The starting design is a nanobody with no reliably modeled position on its target, an HTH AraC/XylS-type domain-containing protein from unclassified Acidobacteriota. All structures and binding effects here are computed predictions, not measurements.

Target sequence: MKITDFIDNHPGKVDCNLDNICKQLGLALSGRQARRVFRRAMRIGFKEYLKKSRLAFAAEQLKKTTTVPIKAIAADAGYERTAEFGRSFKSLFLLSPTEFRAVWRQNKRAA

Starting nanobody: QVQLQESGGGLVQAGGSLRLSCAASGSTYSIEYMGWYRQAPGKEREQVAGITSDGGIYYADSVKGRFTISRDNDTVYLQMNSLKPEDTAVYYCAALLYDSRRGRFGDNYWGQGTQVTVSS

Predicted complex (target, then binder):
Amino acid sequence: MKITDFIDNHPGKVDCNLDNICKQLGLALSGRQARRVFRRAMRIGFKEYLKKSRLAFAAEQLKKTTTVPIKAIAADAGYERTAEFGRSFKSLFLLSPTEFRAVWRQNKRAA
Amino acid sequence: QVQLQESGGGLVQAGGSLRLSCAASGSTYSIEYMGWYRQAPGKEREQVAGITSDGGIYYADSVKGRFTISRDNDTVYLQMNSLKPEDTAVYYCAALLYDSRRGRFGDNYWGQGTQVTVSS
Repeated sequence: MKITDFIDNHPGKVDCNLDNICKQLGLALSGRQARRVFRRAMRIGFKEYLKKSRLAFAAEQLKKTTTVPIKAIAADAGYERTAEFGRSFKSLFLLSPTEFRAVWRQNKRAA
Repeated sequence: QVQLQESGGGLVQAGGSLRLSCAASGSTYSIEYMGWYRQAPGKEREQVAGITSDGGIYYADSVKGRFTISRDNDTVYLQMNSLKPEDTAVYYCAALLYDSRRGRFGDNYWGQGTQVTVSS
């Protein structure tokens, strides 16, 4: 699906507004029509998909580096508030961002 | 699609030990992280311990030195020693998948829970 590929490429830079996304992709759909089509095709809503994509992007960044502050990773994933990022991240990935980074850091040393 | 089955809960006296097990089945994706969580009546669920597929380990401060997490493929264990009445809770297993098709973390799944009761 073109919309999911667009989101997953740079989720932190994707506008929440489906009207703008459709315009950028040259799709002849309103944002409301696109939201309805998206839910039918993906079985989850657009906003929930974007949230998961942003959090997955942040998780990969946390694995790559120990020196980039959590605040910066949250911002790059499209979160204005670090507290909201932390809660959302933990809800999806079962660990806080700090715990997540620590767990993967321990593993690299143990290997 | 993924099913988690906990076992090993029960009633034990303070100072005693229990070993919890959780087996995951039905996954077509790798399980990158498995963890134990607990919830006492009237309290929020809290993390107890977690382990990654690569052997990275986390413990909550309240259980360090008393609990040991281990993993064998898609089965995770929690050895609970020196149990205290404060450890009384429903213990839940959780798993976090890796979506290899997208190259990123995927969905999470939860077990039904197993009761642990520590009498004084």

Numbering is sequential along each chain, with no antibody scheme. Every edit is to the binder, and each trial is compared with the parent sequence, the best design so far.

Problem: What do Thr52→Phe and Ile57→His do in the CDR2 loop?

Solution: The variant ranks worse, and both edits are dropped. Each adds a ring, but neither design has a dependable pose, so contacts cannot explain why.

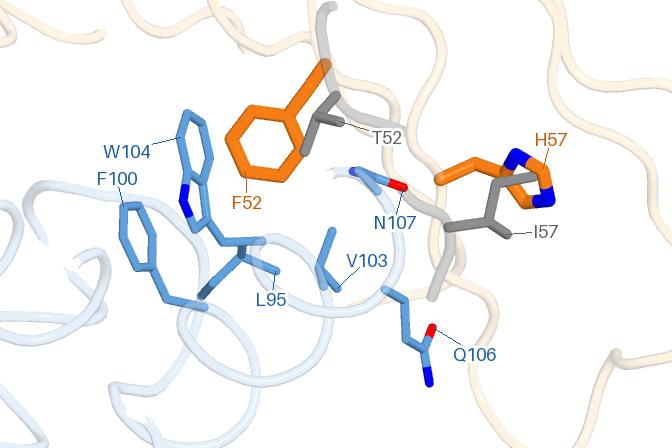
Thr52→Phe and Ile57→His, with old side chains gray, new ones orange, and target residues, including Trp104 and Gln106, blue. Only one of the repeated predictions is pictured each time, with dashes for its possible hydrogen bonds; the text counts only contacts that most of the models share.

Problem: How do Leu96→His and Asn108→Leu fare in CDR3?

Solution: This is expected to be a weaker binder, so the parent sequence stays. One site gains polarity and the other loses it, but the interface remains too uncertain to interpret.

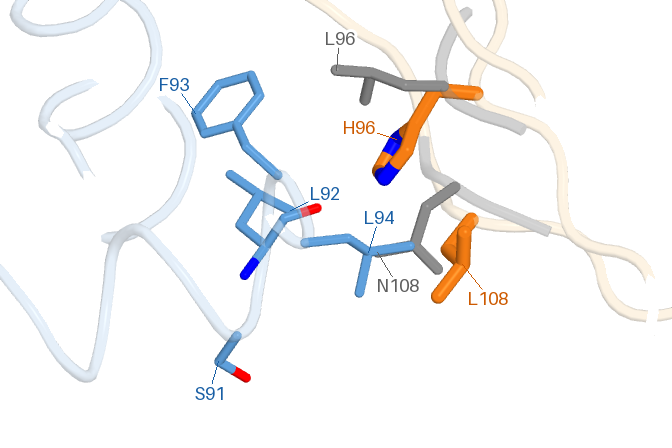
Leu96→His and Asn108→Leu beside target Ser91 through Leu94.

Problem: What follows from Glu32→Lys in CDR1 with Arg102→Tyr in CDR3?

Solution: The pair ranks better and is carried forward. A credible pose emerges, with Lys32 grazing target Trp104 and Tyr102 grazing target Asp8. Such light contacts do not reveal whether the charge reversal or the new ring matters.

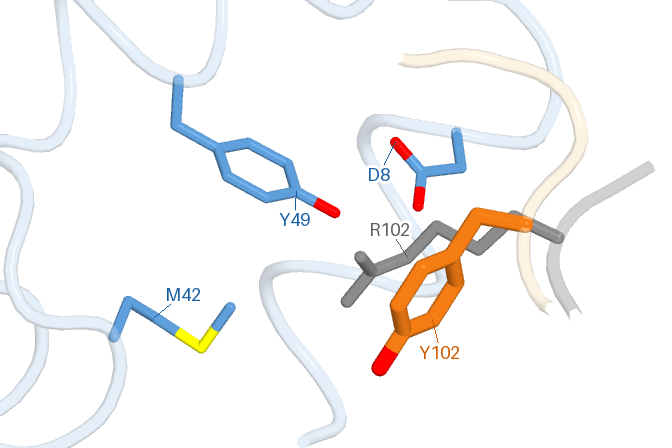
Arg102→Tyr with target Asp8, Met42 and Tyr49.

Problem: What happens with Lys32→Leu, Asp54→Ser and Gly106→Lys, one in each CDR?

Solution: They are predicted to destabilize the complex greatly and are discarded. In the parent sequence, Lys32 brushes target Trp104, Asp54 brushes target Trp104 and Asn107, and Gly106 skims target Leu92. The variant has no settled pose, leaving the cause unclear.

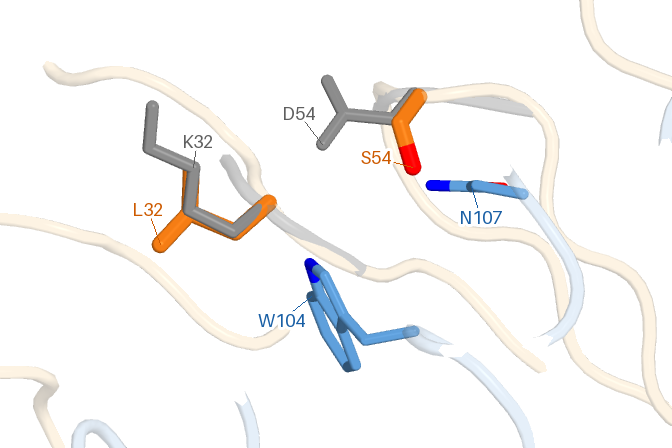
Asp54→Ser and Lys32→Leu, overlaid on the earlier pose, with target Trp104 and Asn107.

Problem: How does the design respond to Ile57→Glu in CDR2 and Leu96→Pro in CDR3?

Solution: It ranks far worse, and neither edit stays. Before the change, Ile57 lightly meets target Gln106 and Leu96 rests against target Phe93; afterward, the pose is uncertain. Proline may disrupt both packing and backbone shape, though the added charge could also contribute.

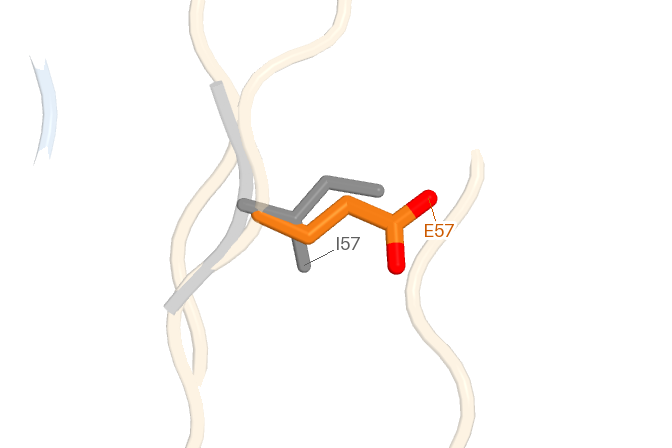
Ile57→Glu overlaid on the earlier pose, with no target residue near enough to draw.

Problem: What does Ala95→Trp do at the base of CDR3?

Solution: A weaker binder is expected, so alanine remains. Ala95 only just reaches target Leu94, and with tryptophan the binder cannot be reliably placed. The large indole probably does not fit here.

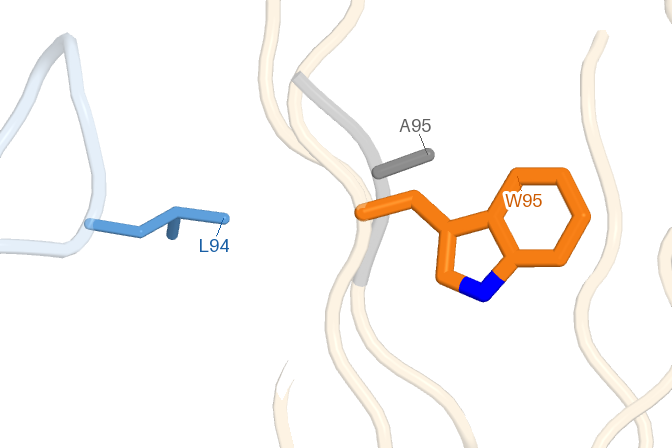
Ala95→Trp beside target Leu94.

Problem: What comes of Ser53→Asp and Asp54→Gly in CDR2, plus Arg104→Tyr in CDR3?

Solution: Together they are predicted to stabilize the complex, and all are kept. Asp53 brushes target Trp104 and Asn107, where serine had no steady contact. Gly54 replaces glancing contacts with a backbone-to-backbone hydrogen bond to target Lys108, and binder Thr52 gains a hydrogen bond to target Asn107.

These gains may outweigh the losses. Tyr104 gives up arginine's hydrogen bond to the target's Asp8 backbone and its packing on Ala56, while binder Tyr58 leaves target Val103.

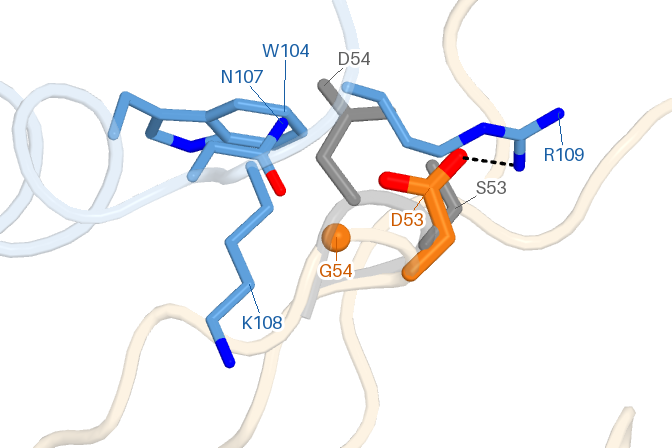
Ser53→Asp and Asp54→Gly with target Trp104, Asn107 and Lys108.

Problem: What is the effect of Thr52→Ala alone?

Solution: It ranks better and joins the parent sequence. Alanine still sits against target Trp104 but loses threonine's hydrogen bond to target Asn107. Binder Asp53 and the Gly55 backbone bond to that asparagine instead, suggesting that the smaller side chain lets CDR2 resettle. Binder Tyr33 also trades target Leu94 for Val103.

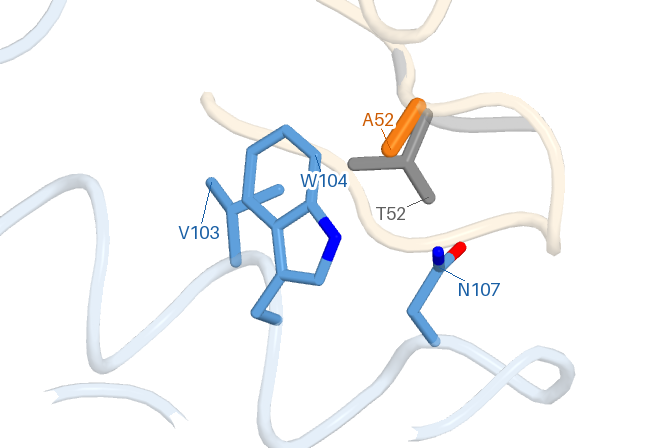
Thr52→Ala with target Val103, Trp104 and Asn107.

Problem: How does Tyr33→Asn fare in CDR1?

Solution: The variant is expected to be a much weaker binder and is set aside. Tyr33 lies against target Leu95, Val103 and Trp104, whereas asparagine yields no dependable pose. A short polar amide probably cannot cover this hydrophobic patch as the ring does.

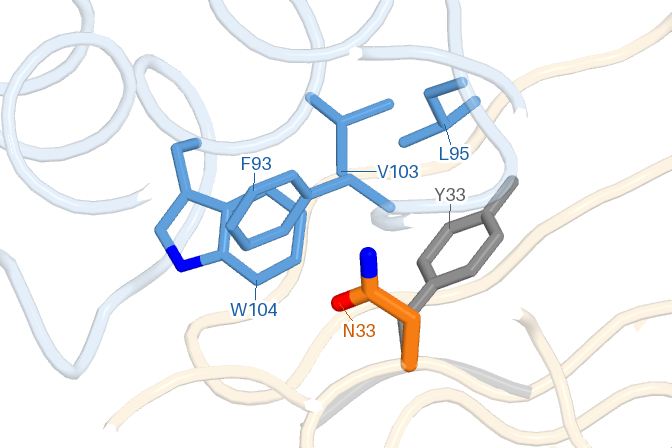
Tyr33→Asn, overlaid on the earlier pose, with target Leu95, Val103 and Trp104.

Problem: What results from Ala52→Thr combined with Gly106→Arg and Asn108→Pro in CDR3?

Solution: A stronger binder is expected, and all three carry forward. Thr52 regains its bond to target Asn107, while binder Asp53 and Gly54 lose theirs. Arg106 merely skims target Lys52 and Leu92, giving up glycine's backbone bond to that lysine. Pro108 loses asparagine's bonds to the target's Ser91 and Leu92 backbone but nestles against Leu92 as well as Leu94.

Target Leu94 also gains packing from binder Tyr33 (which leaves target Val103) and Tyr37, and its backbone bonds to binder Gln47. Enclosing this leucine may explain the gain, though no edit is isolated.

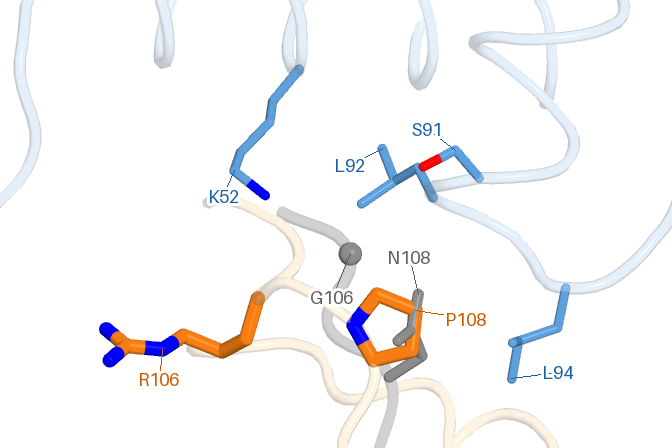
Asn108→Pro and Gly106→Arg with target Lys52, Leu92 and Leu94.

Problem: What do Met34→Val, Ile57→Thr and Tyr98→Trp do across the three CDRs?

Solution: The variant ranks about the same and is not adopted. Positions 34 and 98 make no steady target contact before or after. Thr57 keeps the backbone bond to target Gln106 and adds a side-chain bond, perhaps offset as binder Tyr37 and Trp110 leave target Leu94 and binder Tyr58 leaves target Val103.

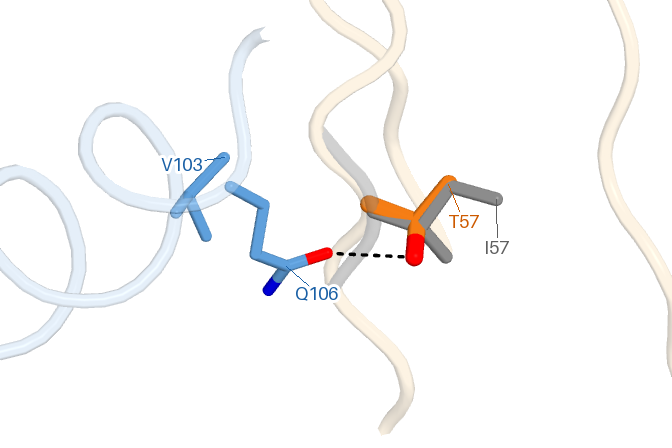
Ile57→Thr with target Val103 and Gln106.

Problem: How do Gly54→Ser and Tyr58→Pro in CDR2 fare with Pro108→Leu in CDR3?

Solution: They rank far worse and are dropped. The pose becomes uncertain. Losing Tyr58's ring from target Leu95, Glu99 and Val103 is a plausible cause, but the trial also alters Pro108's fit against target Leu92 and Leu94, and the flexible glycine beside target Asn107 and Lys108.

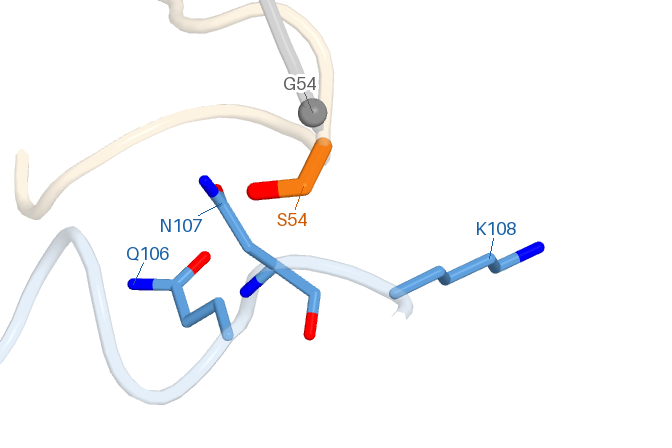
Gly54→Ser, overlaid on the earlier pose, with target Gln106, Asn107 and Lys108.

Problem: What follows from Tyr104→Arg and Arg106→Ala in CDR3?

Solution: The pair is predicted to destabilize the complex sharply, so the parent sequence stands. Binder Tyr104 by now lies against target Met42, Ile44, Tyr49 and Lys52 and bonds to the Met42 backbone. Arginine instead meets target Ser53 and forms a salt bridge with target Asp8, apparently a poor exchange for aromatic packing. Ala106 loses a light touch on target Lys52, and binder Tyr102, Tyr58 and Gly56 also lose contacts.

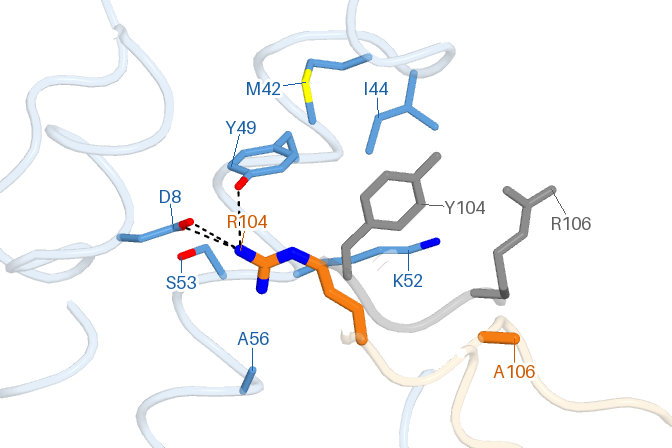
Tyr104→Arg and Arg106→Ala with target Asp8, Met42, Tyr49 and Lys52.

Problem: What happens with Lys32→Trp in CDR1 plus Tyr104→Met and Phe105→Val in CDR3?

Solution: A far weaker binder is expected, and none is kept. No clear pose remains. The edits remove Tyr104's ring from the patch around target Met42 and Phe105's ring from target Ala56, Leu92 and Phe93. Lost packing is a likely cause, although added bulk beside target Trp104 may contribute.

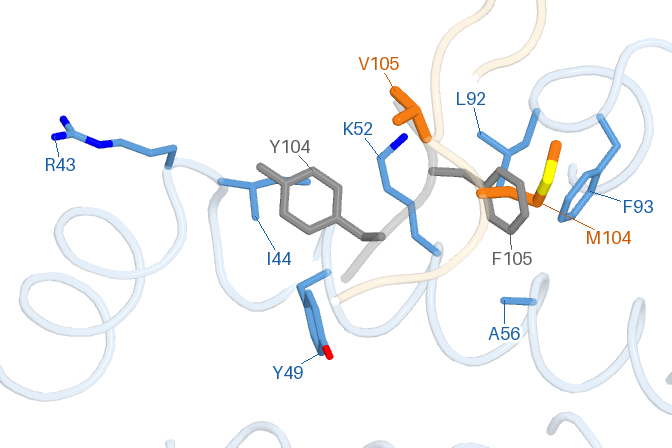
Tyr104→Met and Phe105→Val, overlaid on the earlier pose, with target Ile44, Tyr49, Leu92 and Phe93.

Problem: What does Ile57→Thr do by itself?

Solution: Predicted binding is essentially unchanged, and isoleucine stays. The hydroxyl again adds a bond to target Gln106, while binder Trp110 leaves target Leu94. A new hydrogen bond may gain little when it replaces bonds to water.

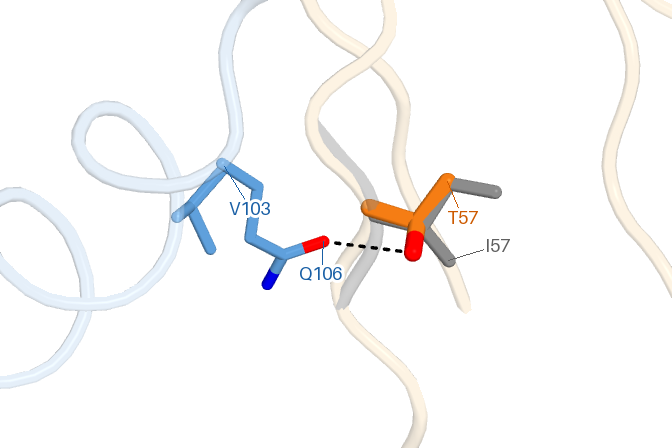
Ile57→Thr beside target Val103 and Gln106.

Problem: What comes of Gly55→Leu and Gly56→Asp in CDR2 with Pro108→Asp in CDR3?

Solution: The combination ranks far worse and is discarded. In the parent sequence, Gly55 skims target Gln106 and Asn107, Gly56's backbone bonds to that asparagine, and Pro108 meets target Leu92 and Leu94. The variant cannot be placed reliably, perhaps because side chains strain the glycine turn or a charge suits the leucines poorly.

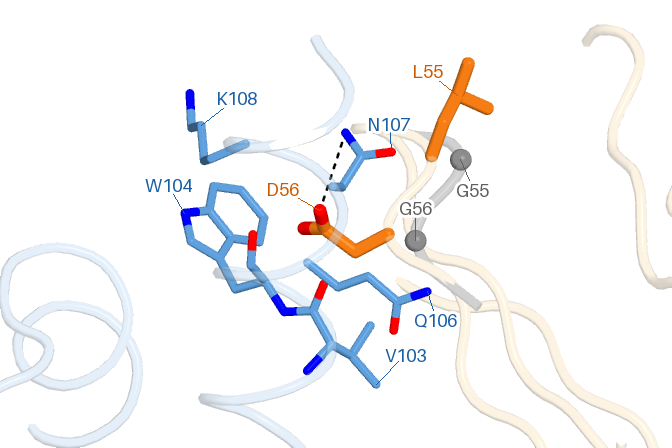
Gly55→Leu and Gly56→Asp with target Gln106, Asn107 and Lys108.

Problem: How does Phe105→Val fare alone?

Solution: It is predicted to destabilize the complex greatly, so phenylalanine stays. Valine still meets target Leu92 and Phe93 but loses target Ala56 and the backbone bond to target Lys52. Binder Tyr102 also leaves target Met42 and Arg43, and binder Tyr58 leaves target Val103, suggesting that the ring steadies the wider interface.

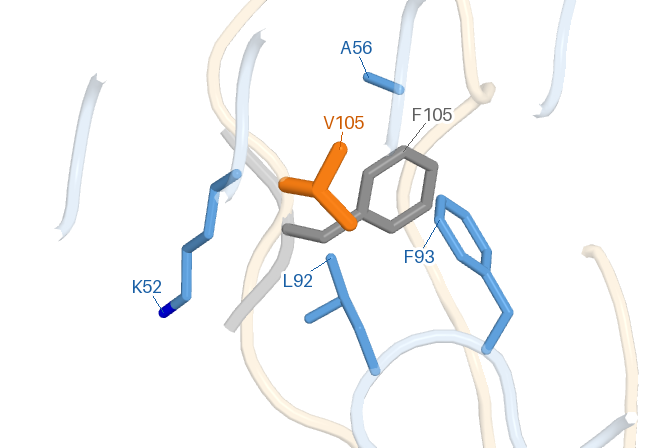
Phe105→Val with target Lys52, Ala56, Leu92 and Phe93.

The best design comes from the tenth trial and ranks far better than the start, with a well-defined predicted interface. It carries Glu32→Lys, Ser53→Asp, Asp54→Gly, Arg102→Tyr, Arg104→Tyr, Gly106→Arg and Asn108→Pro.

Final nanobody: QVQLQESGGGLVQAGGSLRLSCAASGSTYSIKYMGWYRQAPGKEREQVAGITDGGGIYYADSVKGRFTISRDNDTVYLQMNSLKPEDTAVYYCAALLYDSRYGYFRDPYWGQGTQVTVSS

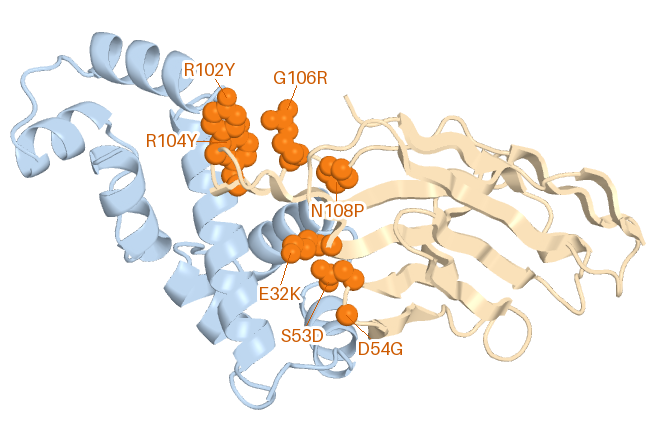
The final complex, with the target pale blue, the binder pale orange, and side chains that differ from the start as orange spheres.

Against this target, the predictions favor aromatic side chains on hydrophobic patches. Single edits best support binder Tyr33, on target Leu94, Leu95 and Trp104, and binder Phe105, on target Ala56, Leu92 and Phe93. Combined edits suggest keeping binder Tyr104 and Tyr58, along with nonpolar Leu96 and Pro108. Framework Tyr37, Gln47 and Trp110 help surround target Leu94, and binder Asp107 forms a salt bridge with target Lys52.

In CDR2, the predictions favor a small residue at 52 and a glycine-rich turn that leaves the backbone free to bond with target Gln106 and Asn107. They argue against shrinking the rings at 33 and 105 or placing tryptophan at 95 and, less certainly, against proline at 58 or 96 and charge at 104 or 108.